Covering this site on bacterial alpha-ribazole phosphatase means satisfying two kinds of chemistry at once. Its helices expose leucine, isoleucine and valine side chains among glutamines and charged residues, and the neighboring loops add backbone groups that need hydrogen-bond partners. A binder has to bury the greasy parts without stranding the polar ones. Here a 73-residue minibinder was mutated trial by trial, and each variant was compared with the incumbent, the best design up to that point. All structures and binding effects described here were computed, and none was measured.

Target sequence: MTTIYLLRHGEITQNTPRRFIGQQDLPLTARGQEQILHAARYLADKNIQKLWCSPLSRCVLSAKIMGQVLDLEAHLVPDLREISLGAWEGLTQEEGKERFPGQFEARGQALTHFRPQSGESFADVHKRAWQAWTEINQDKSSTMAIVAHSGVNRVILCQILGLPLENLFRFDLDYASITTLGEKEGNFVVQNLNYLPYKF

Starting binder: DLEEAREVMKLFEDEYEVDLSNFKLVFYYENSKFTIYFYLSDDEFVIVQRYGGKWYVLLETDDGAYYMEVDAE

Structure prediction before any mutation:
């Protein structure tokens, strides 16, 4: 029986107004580091045998913090990196509307397949993230933790739940949240979704 | 850079009356926007970040976590 704890990285710095992030590296805030400490403390008695993470710095630092508490080193998995937003990365919504008129509306009408210039669709992310998920689950460890991103985690959860990718924003995944997945007879069951260890 | 990070750690030592001299750098990351230094001593760690003209320091100990922000010179 395999248990997977699927985490989103801790809070990162954000500009006001917010900018599209995608695969840009941004630092964890002090609050983001604290959120991950709380997550690591919650996981400390779960007998985690392996730790996996996205190669983006926000996930690497989150996993380094967790690894100190769990006495584990993280294994990097390139295909767990966040959706690339390509030419949108670094732009505010206002700047994006000026540079790419009509594209936000087009994405809203075709969320699964729309690609920003030089970027990825959620279908693209789903393909590589599910491959990574499948490869991680070939490991014979009974309990594992994965640190990744909102987009990556959402497409994985959509696959597990049979939810169309168009609906991937129908549930919350907050910073440093923990989603617990238990495998029973080849199927994963969501045992807890978006648990926030730092609110207690 | 490393020298500045050590200076910020000294300010942190003075602020919280702690001794960080035995913490060893075990990880760092740097790009054009920010820098991270991760220091370890036994089961305690210090994370020193530089971003947006400021330094941010987190110390995790058995007794709790301590935070400081310092304007970068």
């Amino acid at each position: 029986m395999t248990t997977i704890y699927l985490l989103r990285h801790g809070e990162i710095t954000q500009n006001t107004p917010r900018r599209f992030i995608g695969q840009q590296d941004l630092p964890l805030t002090a609050r983001g580091q604290e959120q991950i400490l709380h997550a690591a403390r919650y996981l400390a008695d779960k007998n985690i045998q392996k730790l996996w993470c996205s190669p983006l710095s926000r996930c690497v630092l989150s996993a380094k913090i967790m690894g100190q508490v769990l006495d584990l080193e993280a294994h990097l998995v390139p295909d767990l990196r966040e959706i690339s937003l390509g030419a949108w990365e670094g732009l505010t919504q206002e700047e994006g509307k000026e540079r790419f008129p009509g594209q936000f509306e087009a994405r809203g009408q075709a969320l699964t397949h729309f690609r920003p210039q030089s970027g990825e669709s959620f279908a693209d992310v789903h393909k590589r993230a599910w491959q990574a998920w499948t490869e991680i689950n070939q490991d014979k460890s009974s309990t594992m933790a994965i640190v990744a991103h909102s987009g990556v985690n959402r497409v994985i959860l959509c696959q597990i739940l049979g939810l169309p990718l168009e609906n991937l924003f129908r549930f919350d995944l907050d910073y440093a949240s923990i989603t617990t997945l238990g495998e029973k007879e080849g199927n994963f069951v969501v045992q807890n979704l978006n648990y926030l260890p730092y609110k207690f | 850079d490393l020298e500045e990070a050590r200076e910020v750690m000294k300010l942190f030592e003075d602020e919280y009356e702690v001794d960080l001299s035995n913490f060893k750098l075990v990880f760092y990351y740097e790009n054009s926007k920010f820098t991270i230094y991760f220091y370890l001593s036994d089961d305690e760690f210090v994370i020193v970040q530089r971003y947006g003209g400021k330094w941010y320091v987190l110390l995790e100990t058995d007794d709790g976590a301590y935070y400081m922000e310092v304007d970068a010179e």

The starting binder presented a beta sheet to the target. Its Ile36, Phe38, Phe45 and Ile47 covered the helical patch around target Leu37, Leu61 and Ile65, while its Phe34 and Tyr51 met the loop around target Pro27. Binder Glu60 formed a salt bridge with target Arg41.

The first trial changed binder Tyr51 to Trp, on strand 3. By the model's reckoning, the variant was a weaker binder than the incumbent. The tyrosine had rested against target Thr13 and Pro27, whereas the tryptophan variant could not be placed reliably on the target. The larger indole may have fitted poorly against these loops.

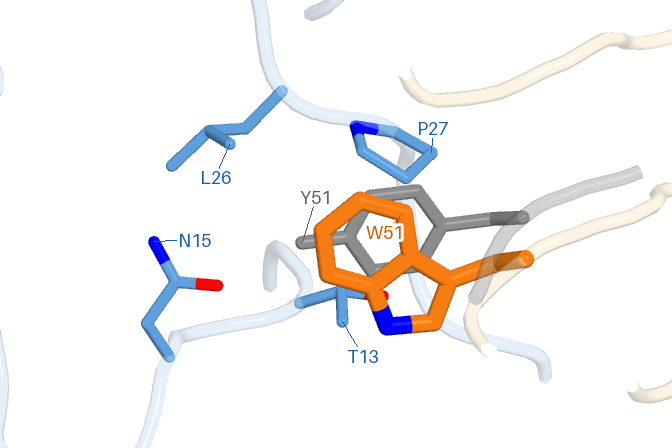
Binder Tyr51 to Trp near target Thr13, Asn15, Leu26 and Pro27, with the old side chain gray, the new one orange and target residues blue. Only one of the repeated predictions is pictured each time, with dashes for its possible hydrogen bonds; some don't hold up in repeat predictions, and the text doesn't count them.

Trial 2 changed binder Ile47 to Gln, also on strand 3. Judged against the incumbent, it conferred diminished predicted binding. Isoleucine had touched target Gln33, Leu61 and Ile65, and no convincing complex emerged with glutamine. A likely reason is that an amide gives up water on burial and gets no hydrogen bonds back from aliphatic neighbors.

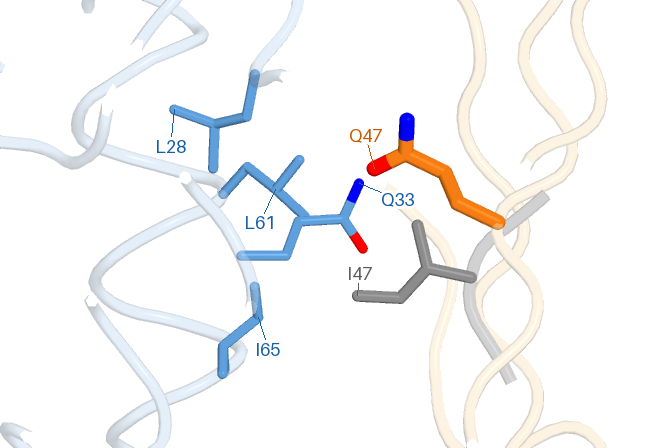
Binder Ile47 to Gln among target Leu28, Gln33, Leu61 and Ile65.

Trial 3 combined binder Phe27 to Leu on strand 1, Phe34 to Tyr in a loop and Phe38 to Ala on strand 2. These were expected to leave the binder holding the target less tightly. Phe27 had covered target Val60 and Lys64, Phe34 target Asp25 through Pro27 plus Ser57, and Phe38 target Leu61, Lys64, Ile65 and Gln68. The variant's placement was uncertain. Lost hydrophobic surface is a plausible cause, but no single mutation could be blamed.

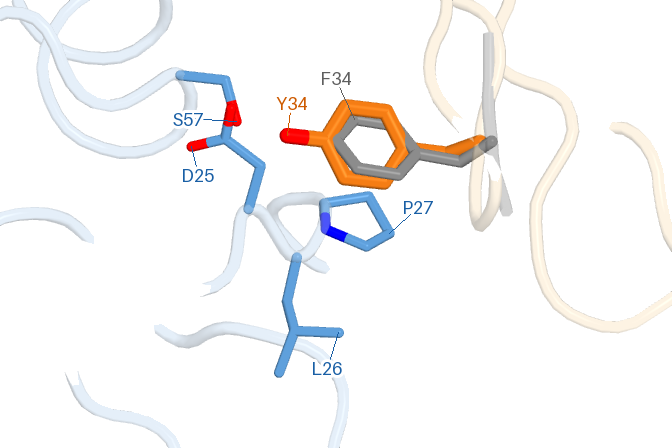
Binder Phe34 to Tyr, with the variant laid onto the earlier pose, beside target Asp25, Leu26, Pro27 and Ser57.

Trial 4 changed binder Phe34 to Arg alone, and the modelled association was disfavored relative to the incumbent. The ring's contacts with the target loop and Ser57 gave way to no dependable arrangement. A flexible, charged side chain was presumably a poor substitute for a flat nonpolar face against target Leu26 and Pro27.

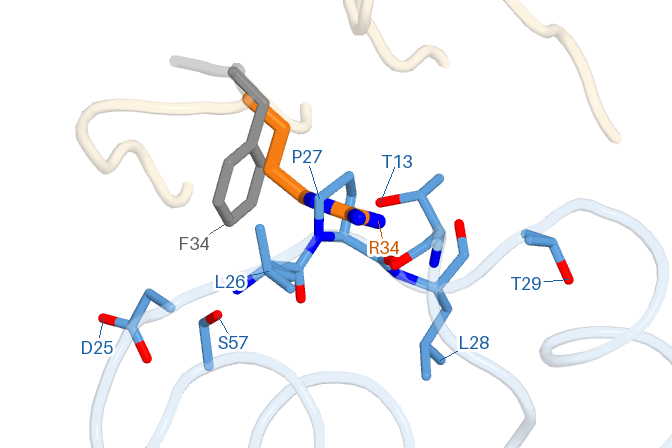
Binder Phe34 to Arg, with the variant superimposed on the earlier pose, near target Thr13, Asp25 through Thr29 and Ser57.

For trial 5, the mutation was binder Leu40 to Ala on strand 2, and the computed binding call was greatly improved. Leucine had only grazed target Gln68, and alanine made no lasting contact. Elsewhere, binder Val26 reached target Gln68, and the backbone of binder Asp43 hydrogen-bonded to target Arg41. Binder Lys33 switched its hydrogen bond from target Gln24 to the Asp25 backbone, while binder Phe27 left target Val60 and binder Tyr29 lost its hydrogen bond to target Asp25. Removing bulk may have let the sheet settle differently. This variant became the incumbent.

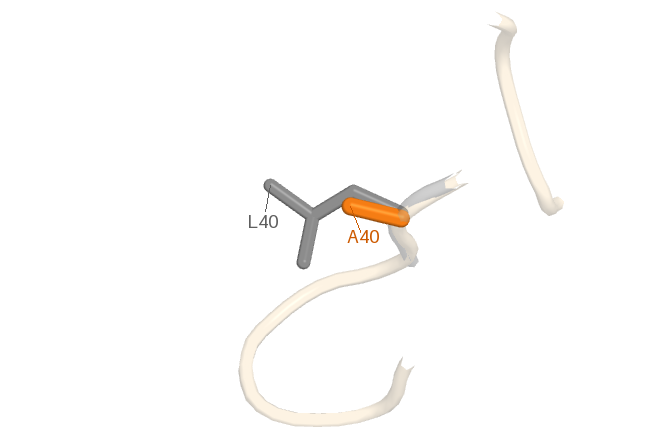
Binder Leu40 to Ala, with the old binder laid onto the new pose and no target residue near enough to draw.

Trial 6 changed binder Val26 to Lys on strand 1, which the model rated a much stronger binder than the incumbent. Both side chains lay against target Gln68, so the contacts did not explain the gain. Lys26 was carried forward alongside Ala40.

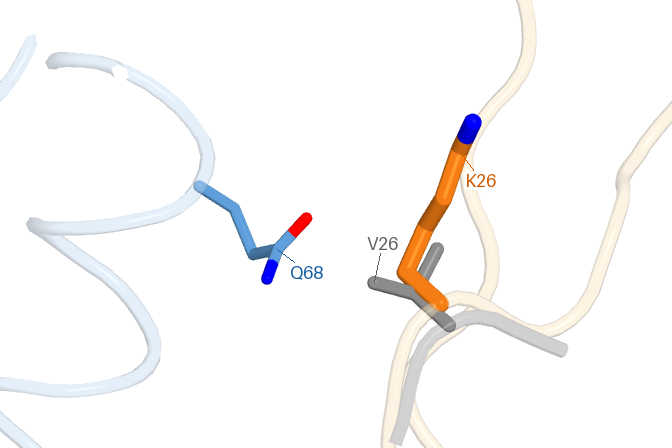
Binder Val26 to Lys next to target Gln68.

Trial 7 combined binder Phe27 to Tyr, Phe34 to Leu and, in another loop, Asp43 to Tyr. Against the incumbent, they sharply diminished predicted binding. Phe27 had been touching target Lys64, Ile65 and Gln68, and Phe34 target Leu26, Pro27, Ser57 and Leu61, while the Asp43 backbone bonded to target Arg41. No trustworthy pose remained. Widely separated parts of the interface changed together, so their effects could not be disentangled.

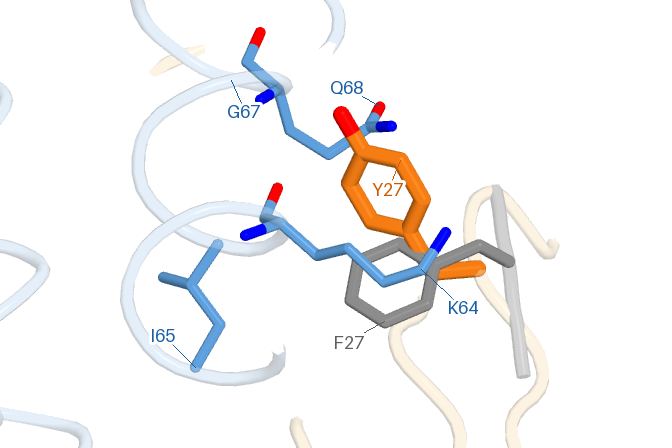
Binder Phe27 to Tyr, with the variant laid onto the earlier pose, beside target Lys64, Ile65, Gly67 and Gln68.

Trial 8 introduced binder Ile47 to Gln into the current incumbent, and was predicted to leave it binding far less tightly. In this background the isoleucine's steady partner was target Gln33, and the glutamine variant again lacked a well-defined complex. Its modest contact seemingly understated its role, which may have included keeping the sheet's nonpolar face continuous.

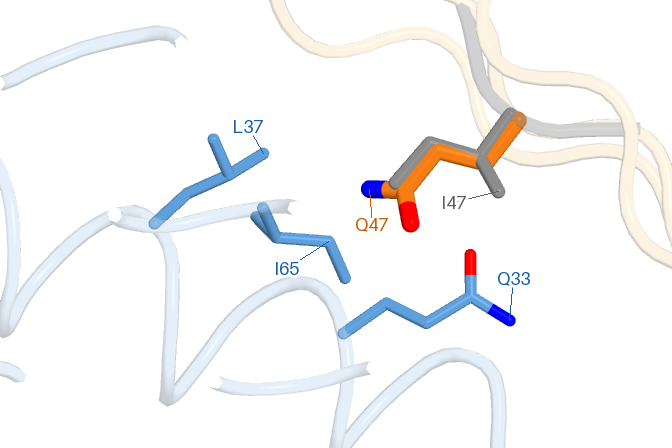
Binder Ile47 to Gln near target Gln33, Leu37 and Ile65.

In trial 9 the binder carried Leu58 to Asn on strand 4, and its computed association was strongly disfavored relative to the incumbent. Leucine had lain across target Gln33 and Glu34, whereas asparagine touched target Ala30 and hydrogen-bonded to Gln33. The new bond apparently did not repay the lost packing and the cost of desolvating an amide. Even polar target residues have methylene groups that a leucine can cover.

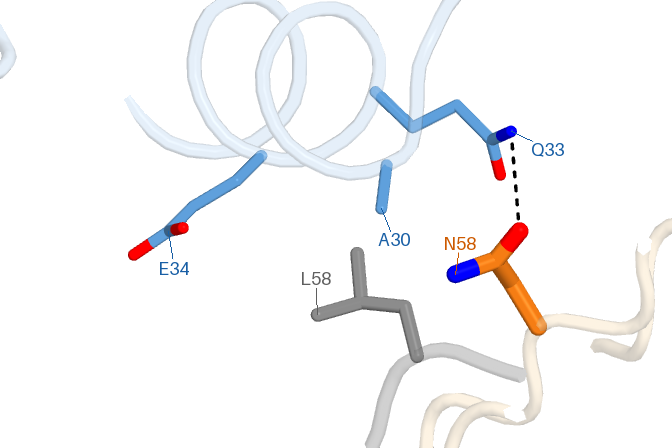
Binder Leu58 to Asn facing target Ala30, Gln33 and Glu34.

Trial 10 changed binder Phe38 to Leu, and the predicted binding call was greatly weakened. The ring had sat against target Ile65 and Gln68, and with leucine the model found no reliable placement. Since leucine is also hydrophobic, the reach or flat shape of phenylalanine probably mattered.

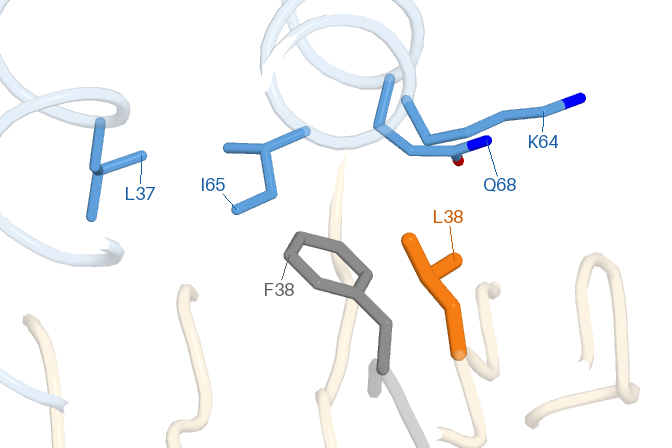
Binder Phe38 to Leu among target Leu37, Lys64, Ile65 and Gln68.

Trial 11 changed binder Tyr51 to Gly. By the model's estimate, this was a far weaker binder than the incumbent. With the side chain that had met target Thr13 and Pro27 removed, the pose became uncertain. Glycine is also a poor strand former, which could have added to the cost.

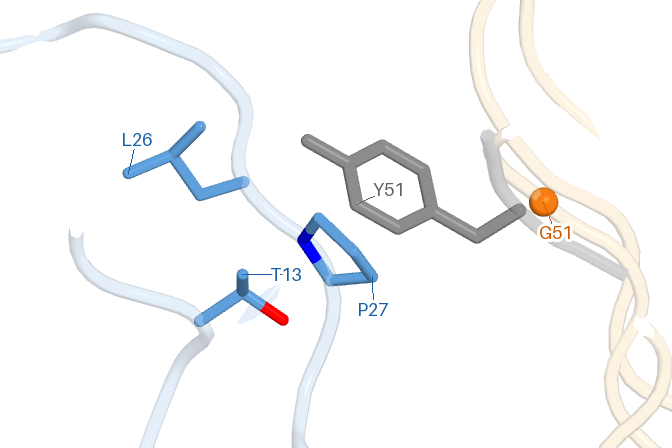
Binder Tyr51 to Gly beside target Thr13, Leu26 and Pro27.

Trial 12 changed binder Glu60 to Arg on strand 4, which reduced predicted binding compared with the incumbent. Glutamate had paired with target Arg41 while sitting near the like-charged target Glu34. Arginine reversed this, pairing with Glu34 but approaching Arg41, and both touched target Leu37. With opposite target charges so close together, either binder charge met some repulsion, and arginine's trade appeared to be the poorer one.

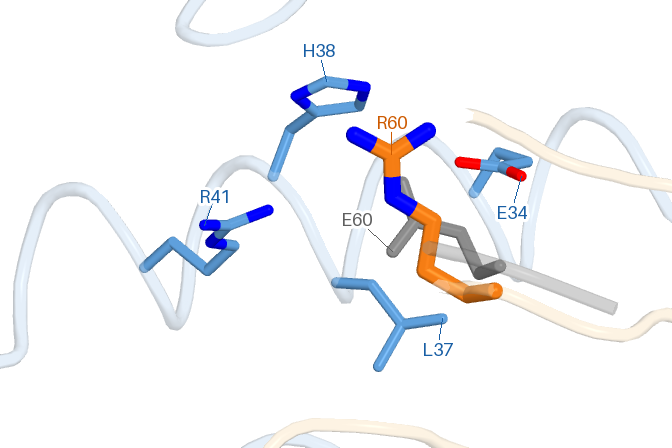
Binder Glu60 to Arg facing target Glu34, Leu37, His38 and Arg41.

Trial 13 changed binder Ala65 to His on strand 5, and the expected result was looser binding. Histidine kept alanine's contact with target Glu34 and added a hydrogen bond to it. The contacts alone did not account for the loss, though the ring may have been awkward to accommodate.

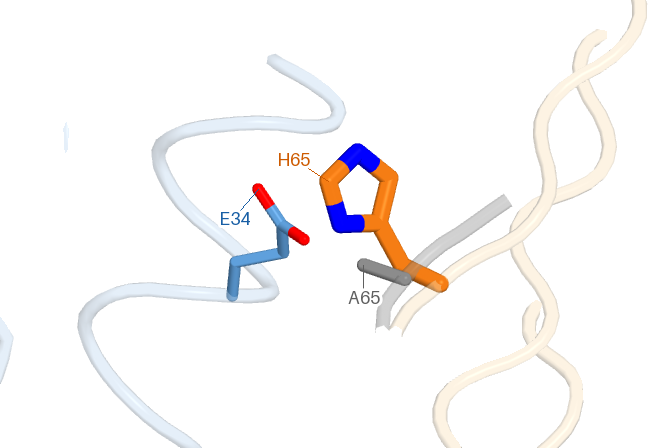
Binder Ala65 to His next to target Glu34.

In trial 14 the binder carried Tyr51 to Val, and its modelled association was heavily disfavored relative to the incumbent. Valine touched target Asp25 instead of Thr13 and Pro27, and the binder shifted. Its Tyr29 traded target Ser57 for Leu76, and its Phe34 picked up target Asp25 and Leu56. Its Lys26 and Phe27 lost target Gln68 and Ile65, respectively. Valine suits strands well, so together with the tryptophan and glycine results, this suggested that tyrosine's particular size and shape helped position the binder.

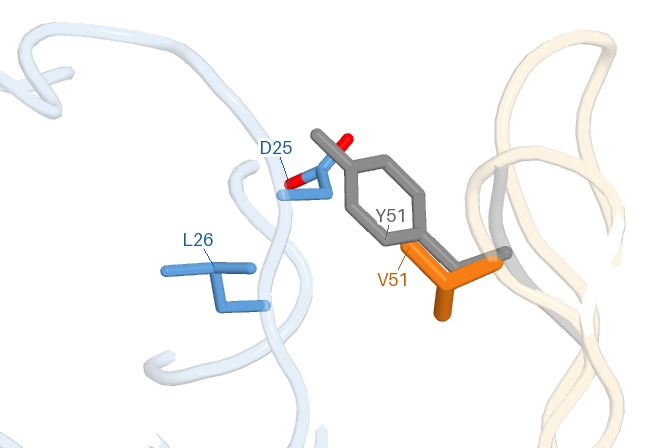
Binder Tyr51 to Val, with the old binder laid onto the new pose, near target Asp25 and Leu26.

Trial 15 combined binder Phe27 to Met, Ala40 to Arg and Glu60 to Phe, and the computed binding call was improved over the incumbent. Methionine kept target Lys64 and Gln68 but gave up Ile65. Arginine hydrogen-bonded to the backbone of target Gln68, where alanine had had no steady partner. Phenylalanine spread across target Glu34, Leu37, His38 and Arg41, removing both glutamate's salt bridge and its repulsion.

Meanwhile, binder Asp62 took up a salt bridge with target Arg41, binder Ile47 regained target Ile65, and binder Lys26 lost target Gln68. A neutral ring plausibly suited the mixed charges opposite position 60, but none of the mutations was tested alone. All three entered the incumbent.

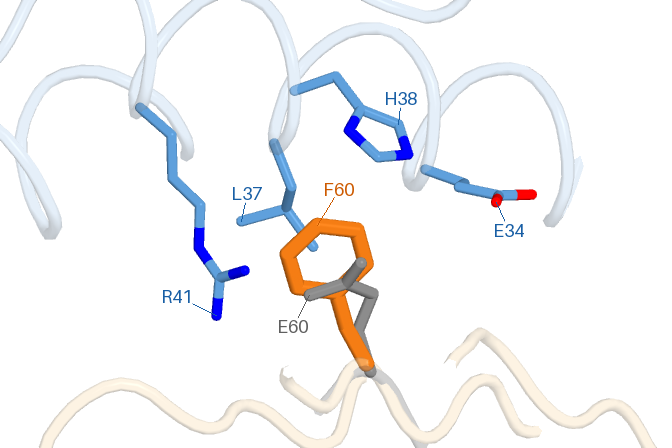
Binder Glu60 to Phe facing target Glu34, Leu37, His38 and Arg41.

Trial 16 changed binder Ala65 to Tyr, which the model reckoned a much weaker binder than the incumbent. Tyrosine still touched target Glu34, but binder Tyr67 lost its hydrogen bond to that residue, and binder Tyr29 and Phe34 both came away from target Leu61. As with histidine, bulk was a likely problem, here perhaps disturbing the fit across the sheet.

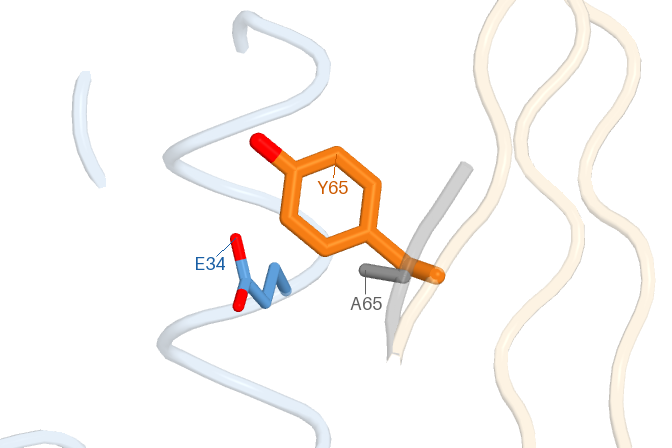
Binder Ala65 to Tyr next to target Glu34.

The best design overall came from trial 15, and its predicted binding was far better than that of the start, with a confidently modelled interface. It carried Val26 to Lys, Phe27 to Met, Leu40 to Arg (by way of Ala) and Glu60 to Phe.

Final binder: DLEEAREVMKLFEDEYEVDLSNFKLKMYYENSKFTIYFYRSDDEFVIVQRYGGKWYVLLFTDDGAYYMEVDAE

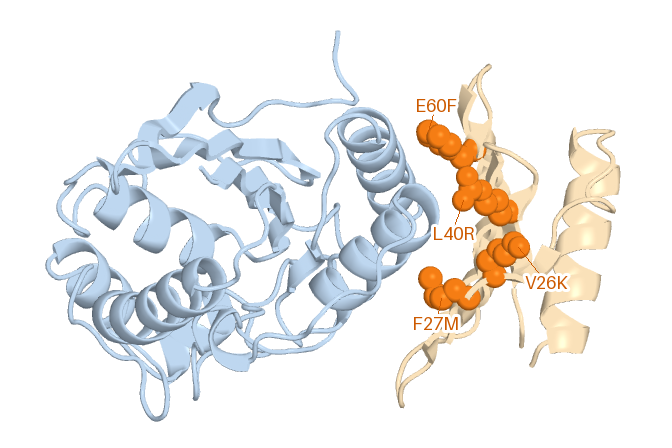
The final complex, with the target pale blue, the binder pale orange and side chains that differ from the start shown as orange spheres.

For this target, the predictions favored a nonpolar sheet face against the helices: binder Phe38 on target Leu37, Ile65 and Gln68, binder Ile47 on target Gln33 and Ile65, and binder Leu58 on target Gln33 and Glu34. At the loop around target Pro27, they favored the binder's aromatic Phe34 and Tyr51. Binder Ile36 and Phe45 added packing, and Lys33, Gln49, Asp62 and Tyr67 supplied polar contacts, though none of these was mutated.

Elsewhere on the binder, the predictions preferred Lys to Val at 26, Ala to Leu at 40 and a small residue at 65. Met27, Arg40 and an uncharged Phe60 between target Glu34 and Arg41 were favored further as a set. The binder changes to avoid, by these predictions, were amides at 47 or 58, a smaller side chain at 38, arginine at 34 or 60, a larger or smaller replacement for Tyr51, and rings at 65. An added hydrogen bond was not enough by itself to improve predicted binding.